# Reading a nanobody interface on mitochondrial thioredoxin

The target is mitochondrial thioredoxin: MAQRLALRRLLALGRRPLPLGPRPLASQGLPGRAFGSSAIRGSAFNVQDGGDFQERVVNSPKPVVVDFHAQWCGPCKILGPRLEKMVAKQDGKVVMAKVDIDDHTDLAIEYEVSAVPTVLAMKNGDVVDKFVGIKDEDQLEAFLKKLIGA

The starting binder is a 125-residue nanobody: EVQLLESGGGLVQPGGSLRLSCAASGRTSSIRAMGWFRQAPGKGREFVATIRWISGITYYGDSVKGRFTISRDNSKNTAYLQMNSLRAEDTAVYYCAAADRPPRDVESVDDYDYWGQGTQVTVSS

The predicted pose of the binder on its target:
């Protein structure tokens, strides 16, 4: 009980200023990369439930970057696509899992996620690195290469 | 401080089943993972299974996958190991372990802070 209340306060400190409903992404700016983008689709996924996380993150034979995010988190909307792009460049050597903290509060608590965005680097089901907040492409590349061991 | 009390060990025929329990007492609110290791005579401790306490995420050693199931009851601060399809090579002392920080390597004995005294499991015809 106390952990759930503490997490809710910590996560609420992340970003509050979106009091109104969602904004559908009406952007039509991505038609040119729809074809042959299996690397993007194969390199990232949204976690659906705890079993999904168990199988696709914990039991993954590949390193996984786990992006903890929320729909109310403005910086998450910048980091997520940027990280996904950088993961796609790694020739399938790493997978990206996206975790909505409002849907998966137990995972946020388990991994001590106190703010969004938070990204974990995971190997063999264990956390080996972590960062909080936005990173640029050079920083993300360094993060990913360290995880892959290159 | 956390104290661990294992129970449920014993003698069983090959193909049989046993259920081990590990009850935690003391400062149990700090527990972040509980798991099982085993030690056969003349060998080091082998990782068996671990469950992360908050999320319920589970991990299994390769030799027990598909035969053993770890579970927990947070309200009783107890972890369980259901052992099915037991084999002679499962004969060992089984030790309960607990961590008061999230383990970085769930298979490493060094990531666990508390240990039980062990319970003997013997699989013999």
């Amino acid at each position: 009980m106390a952990q759930r209340l503490a997490l809710r306060r910590l996560l609420a400190l992340g970003r509050r200023p979106l009091p109104l409903g969602p904004r559908p992404l009406a952007s039509q700016g991505l038609p040119g990369r729809a074809f042959g983008s299996s690397a993007i689709r194969g390199s990232a996924f949204n976690v659906q439930d705890g079993g999904d996380f168990q199988e696709r993150v914990v039991n993954s034979p590949k390193p996984v970057v786990v992006d903890f995010h929320a729909q109310w988190c403005g910086p998450c909307k910048i980091l997520g696509p940027r990280l996904e792009k950088m993961v796609a460049k790694q020739d399938g050597k790493v997978v990206m899992a996206k975790v909505d903290i409002d849907d998966h509060t137990d995972l946020a608590i388990e991994y001590e996620v106190s703010a969004v965005p938070t990204v974990l680097a995971m190997k063999n089901g264990d956390v080996v690195d972590k960062f909080v907040g936005i990173k640029d492409e050079d920083q993300l590349e360094a993060f990913l290469k360290k995880l892959i061991g290159a | 401080e956390v104290q661990l009390l294992e129970s449920g060990g014993g003698l069983v025929q090959p193909g049989g089943s046993l259920r081990l329990s590990c009850a935690a007492s003391g400062r149990t609110s700090s527990i972040r993972a509980m798991g099982w290791f085993r030690q056969a005579p003349g060998k080091g401790r082998e990782f068996v299974a671990t469950i992360r306490w908050i999320s319920g995420i589970t991990y299994y050693g390769d030799s027990v996958k598909g035969r053993f199931t770890i579970s927990r009851d947070n309200s009783k601060n107890t972890a369980y190991l259901q052992m099915n399809s037991l084999r002679a090579e499962d004969t060992a002392v089984y030790y309960c372990a607990a961590a008061d920080r999230p383990p970085r390597d769930v298979e490493s004995v060094d990531d666990y802070d508390y240990w039980g005294q062990g319970t003997q499991v013997t699989v013999s015809s």

The site combines a helical surface, including target Phe53, Gln54, Val58, Glu110 and Tyr111, with loop and strand residues such as Glu112, Gly125 and Asp126. It offers both hydrophobic side chains and acidic ones.

All structures and binding effects here are computed, not measured. Numbering runs sequentially along each chain, without an antibody scheme. Each variant is compared with the parent, the best design so far.

## 1. R32K

Can lysine stand in for arginine in CDR1? The variant is expected to be a much weaker binder, with no reliable pose. Binder Arg32 only grazes target Ile109, Glu110 and Glu112, and lysine keeps the charge, so the contacts leave this unexplained.

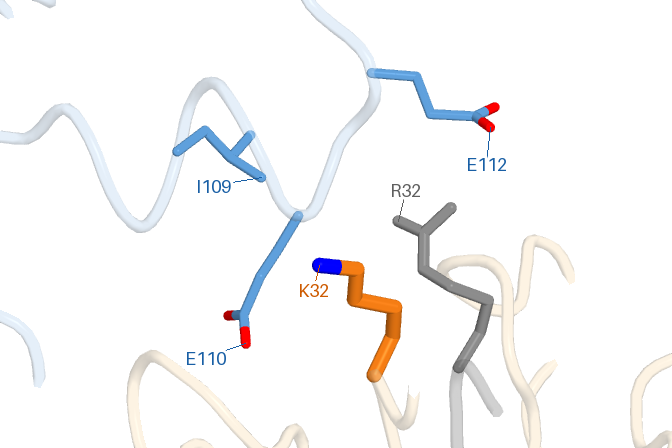
R32K near target Ile109, Glu110 and Glu112, with the old side chain gray, the new orange and the target blue. Here and below, any dashes link polar atoms that lie close in one sampled model; only those that persist from model to model count as bonds in the text.

## 2. V106R

What does another positive charge in CDR3 do? Expected binding is about the same, and the parent stays. Binder Val106 hardly reaches target Asp126, whereas arginine forms a salt bridge with it and a hydrogen bond to the Asn124 backbone. However, the pose shifts and binder Pro102 leaves target Glu112, perhaps cancelling the gain.

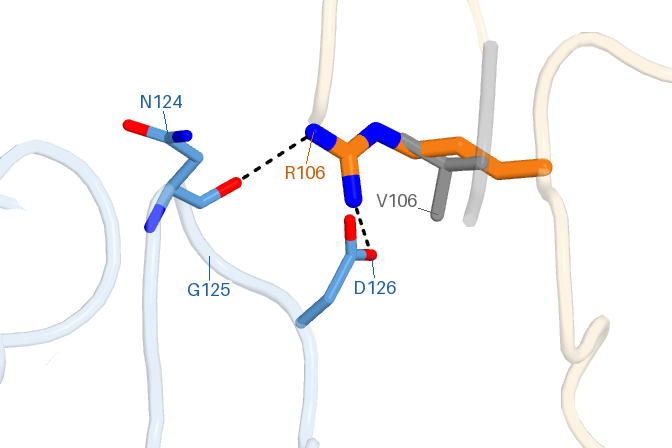
V106R beside target Asn124, Gly125 and Asp126.

## 3. I54P

How does proline fare in CDR2? A far weaker binder is expected, and its placement is uncertain. Binder Ile54 rests against target Ile109 and Glu110, and its backbone hydrogen-bonds to Glu110. Proline lacks an amide hydrogen and restricts the backbone, which may disrupt that arrangement.

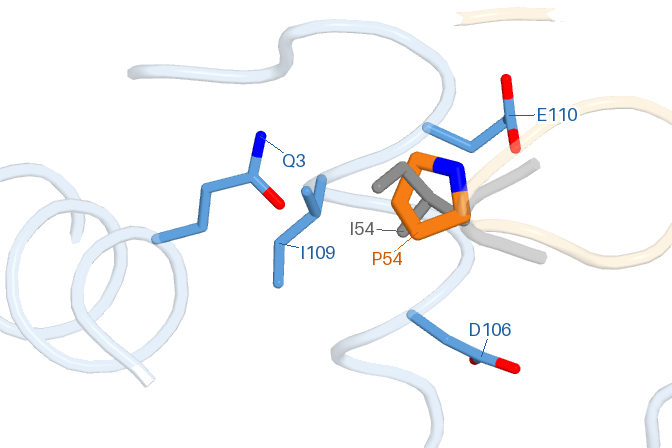
I54P with target Asp106, Ile109 and Glu110.

## 4. Y59W

What about a larger ring further along CDR2? Predicted binding falls sharply, leaving no dependable pose. Binder Tyr59 lies against target Val58 and Gly125 and hydrogen-bonds to the Gly125 backbone. Tryptophan's broad, rigid ring may not fit there.

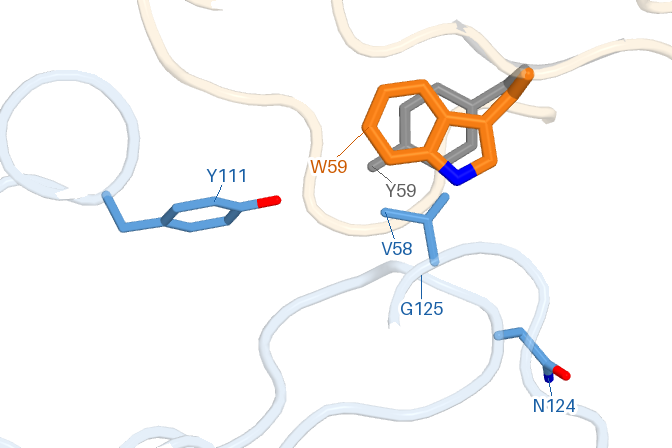
Y59W among target Val58, Tyr111, Asn124 and Gly125.

## 5. P102I

Can isoleucine replace a CDR3 proline? This variant is expected to bind much more weakly, and no convincing complex emerges. Binder Pro102 sits against target Glu112, and its ring may also hold the loop in a shape that isoleucine cannot maintain.

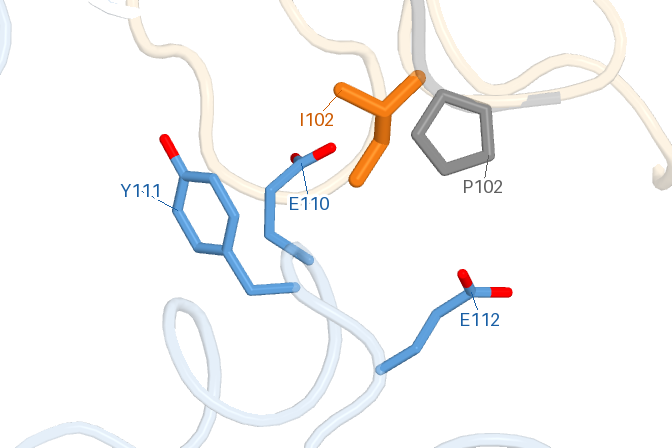
P102I near target Glu110, Tyr111 and Glu112.

## 6. Y59I

What if position 59 becomes aliphatic? The prediction hardly moves, so tyrosine stays. Isoleucine loses the hydrogen bond and only skims target Val58 and Gly125, while binder Arg52 gains contact with target Tyr111, possibly compensating. The aromatic ring appears dispensable.

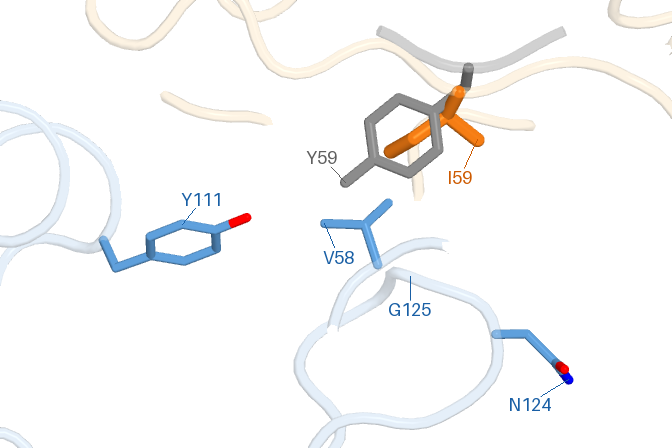
Y59I with target Val58, Tyr111, Asn124 and Gly125.

## 7. Y59R

And arginine at the same position? It is expected to make a stronger binder, and this variant becomes the parent. Arg59 gives up tyrosine's contacts with target Gly125 but still leans on Val58, and it adds a salt bridge to Asp126. A long, flexible chain with a charged tip plausibly suits both partners.

Elsewhere, binder Ser55 now meets target Asp106, binder Pro102 meets target Glu110, and binder Ile57 trades target Tyr111 for Gln54.

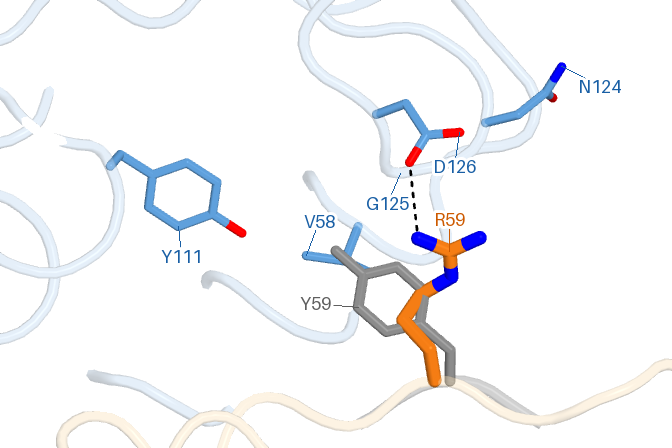
Y59R beside target Val58, Gly125 and Asp126.

## 8. I54R

Does arginine suit position 54? The expectation is a much weaker binder, without a trustworthy pose. In this parent, binder Ile54 contacts target Asp106 and Glu110 and keeps its backbone bond to Glu110. Acidic neighbours are evidently not enough: taken with proline, this suggests a need for a compact hydrophobic side chain on an ordinary backbone.

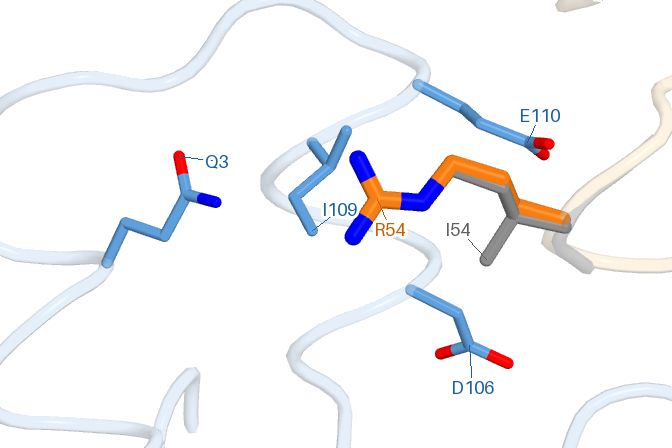
I54R with target Asp106, Ile109 and Glu110.

## 9. R104L

What happens when a CDR3 arginine becomes leucine? The variant is expected to be a weaker binder. Binder Arg104 forms a salt bridge with target Glu112, while leucine merely brushes target Val127. Removing positive charge near an acidic surface is a likely cost.

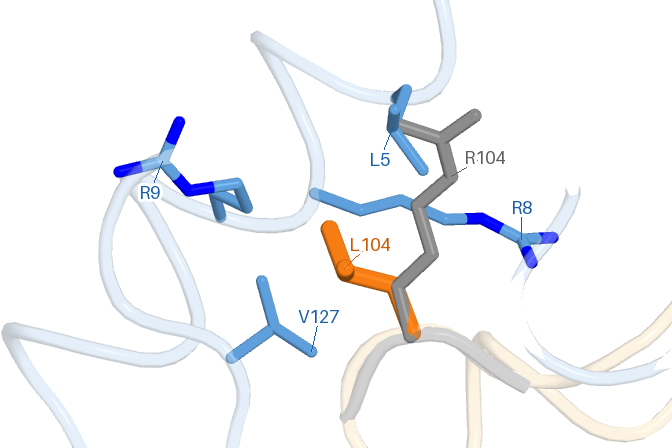
R104L with target Leu5, Arg8, Arg9 and Val127.

## 10. T58L

Does CDR2 need its threonine at 58? Predicted binding is essentially unchanged, and the parent stands. Binder Thr58 hydrogen-bonds to target Gln54 through both backbone and side chain, and leucine keeps the backbone bond, which may be the one that matters. Binder Arg52 gains a salt bridge to target Glu110, while binder Ile54, Ser55 and Pro102 each lose some packing.

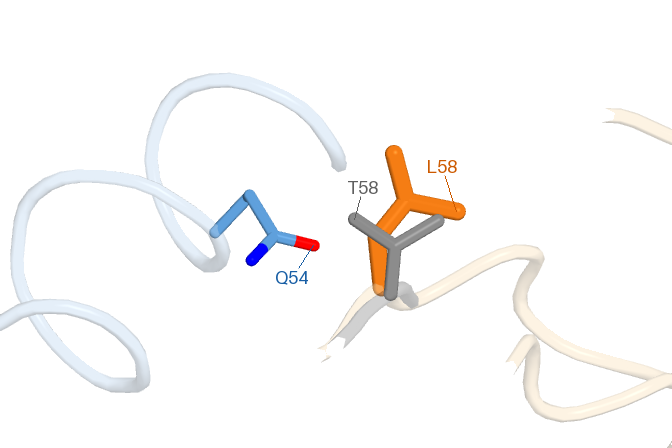
T58L beside target Gln54.

## 11. I57L

Can moving one methyl branch in CDR2 matter? This variant is expected to be a much stronger binder, and it is the new parent, carrying Y59R/I57L. Binder Ile57 touches target Phe53, Gln54 and Val58, and leucine keeps these while also reaching Tyr111. Branching farther from the backbone seems to fill this largely hydrophobic patch better.

Binder Arg52 also gains a salt bridge to target Glu110. The predicted gain comes despite the loss of binder Arg104's bridge to target Glu112 and some packing by binder Ser55 and Pro102.

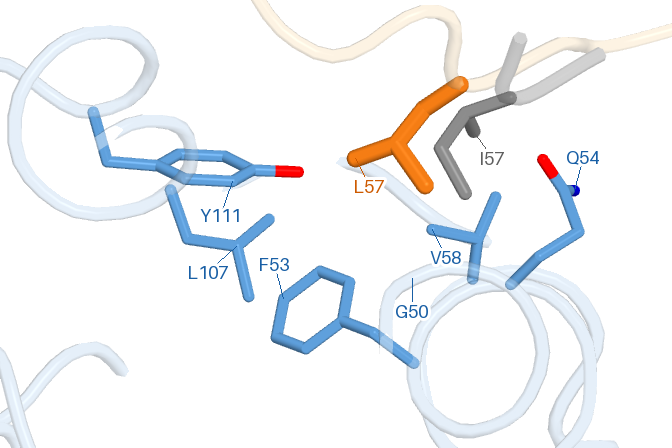
I57L among target Phe53, Gln54, Val58 and Tyr111.

## 12. S55R

What if a small CDR2 serine becomes arginine? Much weaker binding is expected, with no credible pose. Binder Ser55 nestles against target Glu110, hydrogen-bonding through both backbone and hydroxyl. Arginine offers a complementary charge but is probably too large for so close a fit.

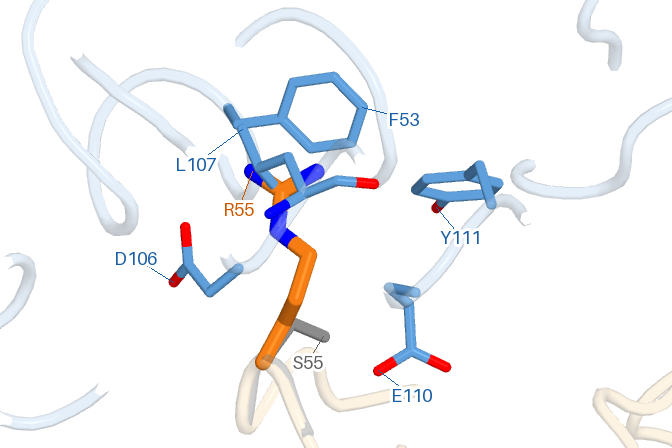
S55R near target Phe53, Asp106, Glu110 and Tyr111.

## 13. L57R

How does position 57 respond to a charge? Expected binding drops steeply, and the complex is no longer reliably placed. Binder Leu57 sits among target Phe53, Gln54, Val58 and Tyr111. Arginine there would probably bury a charge with no acidic partner.

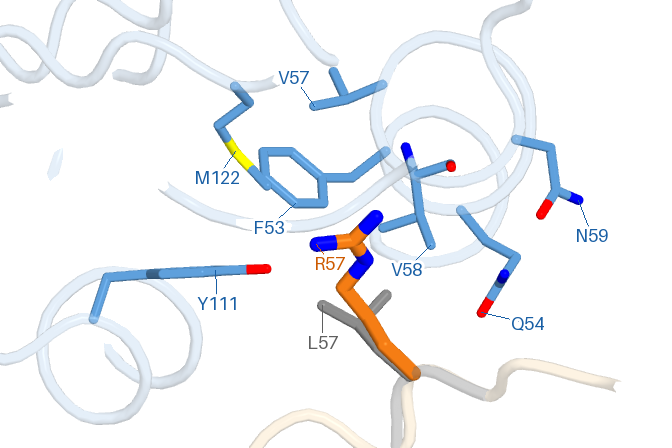
L57R with target Phe53, Gln54, Val58 and Tyr111.

## 14. P102G

What does glycine do at position 102? A weaker binder is expected. Binder Pro102 presses against target Glu112, which glycine scarcely touches, and the loop probably becomes more flexible. Together with isoleucine, this points to proline's particular shape as the useful feature.

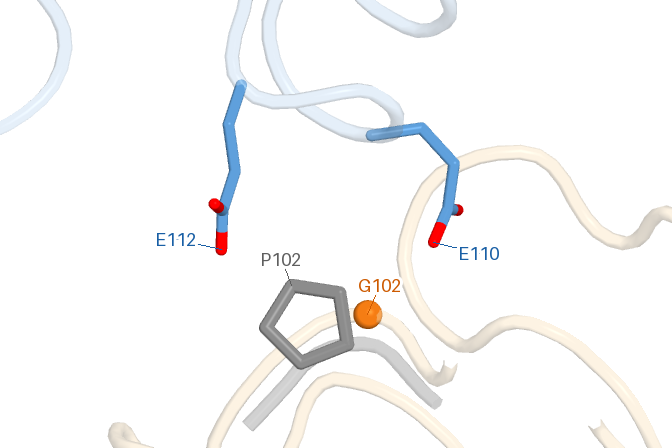
P102G near target Glu110 and Glu112.

## 15. R59S

Will a small polar residue serve at 59? The variant is expected to be a far weaker binder. In this parent, binder Arg59 lies against target Val58 and Gly125, hydrogen-bonds to the Asn124 and Gly125 backbones, and pairs with Asp126. Serine retains only a faint touch on Val58, and the pose shifts. It is presumably too short to span these partners.

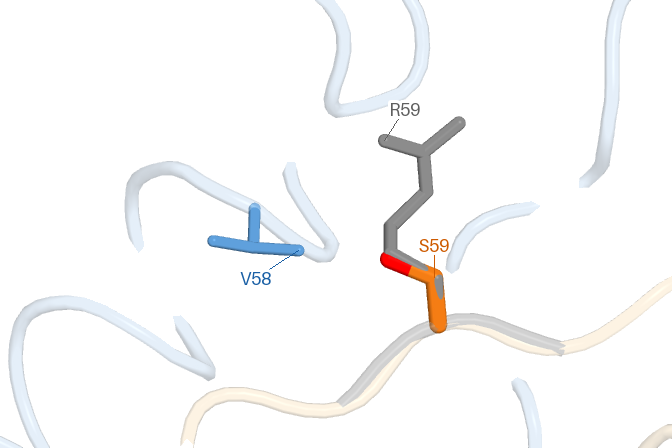
R59S beside target Val58.

## 16. R32Y

How does an aromatic residue fare at CDR1 position 32? Again the prediction is for much weaker binding and an unresolved pose. Binder Arg32 now just brushes target Glu110, too little to explain the result. Since lysine also fares badly, arginine may support the binder's own loops.

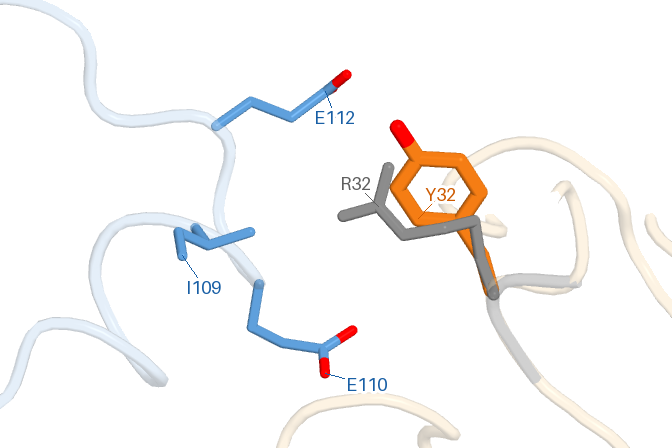
R32Y near target Ile109, Glu110 and Glu112.

## 17. R104Y

And tyrosine at CDR3 position 104? It is expected to give a weaker binder, so arginine stays. Both residues make only glancing contact with target Asp126 and Val127, and this parent already lacks the bridge to Glu112. Direct contacts do not explain the loss, though longer-range attraction to the acidic surface would fit both this result and leucine's.

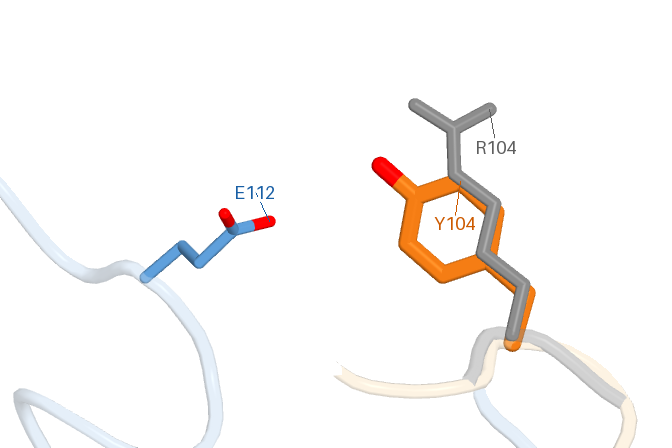
R104Y near target Glu112.

## What this target wants

The best design overall is Y59R/I57L, expected to be a much stronger binder than the start, with a confidently predicted interface: EVQLLESGGGLVQPGGSLRLSCAASGRTSSIRAMGWFRQAPGKGREFVATIRWISGLTRYGDSVKGRFTISRDNSKNTAYLQMNSLRAEDTAVYYCAAADRPPRDVESVDDYDYWGQGTQVTVSS

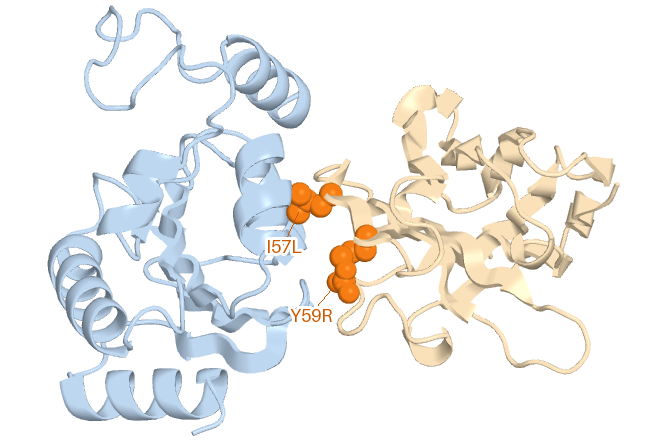
The final complex, with the target pale blue, the binder pale orange and the changed side chains as orange spheres.

The predictions favor an interface carried by CDR2. Binder position 57 wants leucine against target Phe53, Val58 and Tyr111. Position 59 does best with arginine, reaching past target Val58 to the Asn124–Gly125 backbone and Asp126. Binder Arg52, Ile54 and Ser55 hold target Glu110 through a salt bridge and hydrogen bonds, with a compact hydrophobic residue favored at 54 and a small polar one at 55. Position 58 bonds to target Gln54 through its backbone and accepts threonine or leucine.

Outside CDR2, the predictions favor keeping binder Pro102, Arg104 and Arg32, even though those arginines make little direct contact. Binder Asp105 remains near the like charge of target Asp126, and no variant tests it.

They argue against proline at 54, tryptophan or serine at 59, and arginine at 54, 55 or 57. Even on this acidic surface, added positive charge is predicted to help only where it has room to reach a partner without displacing the binder.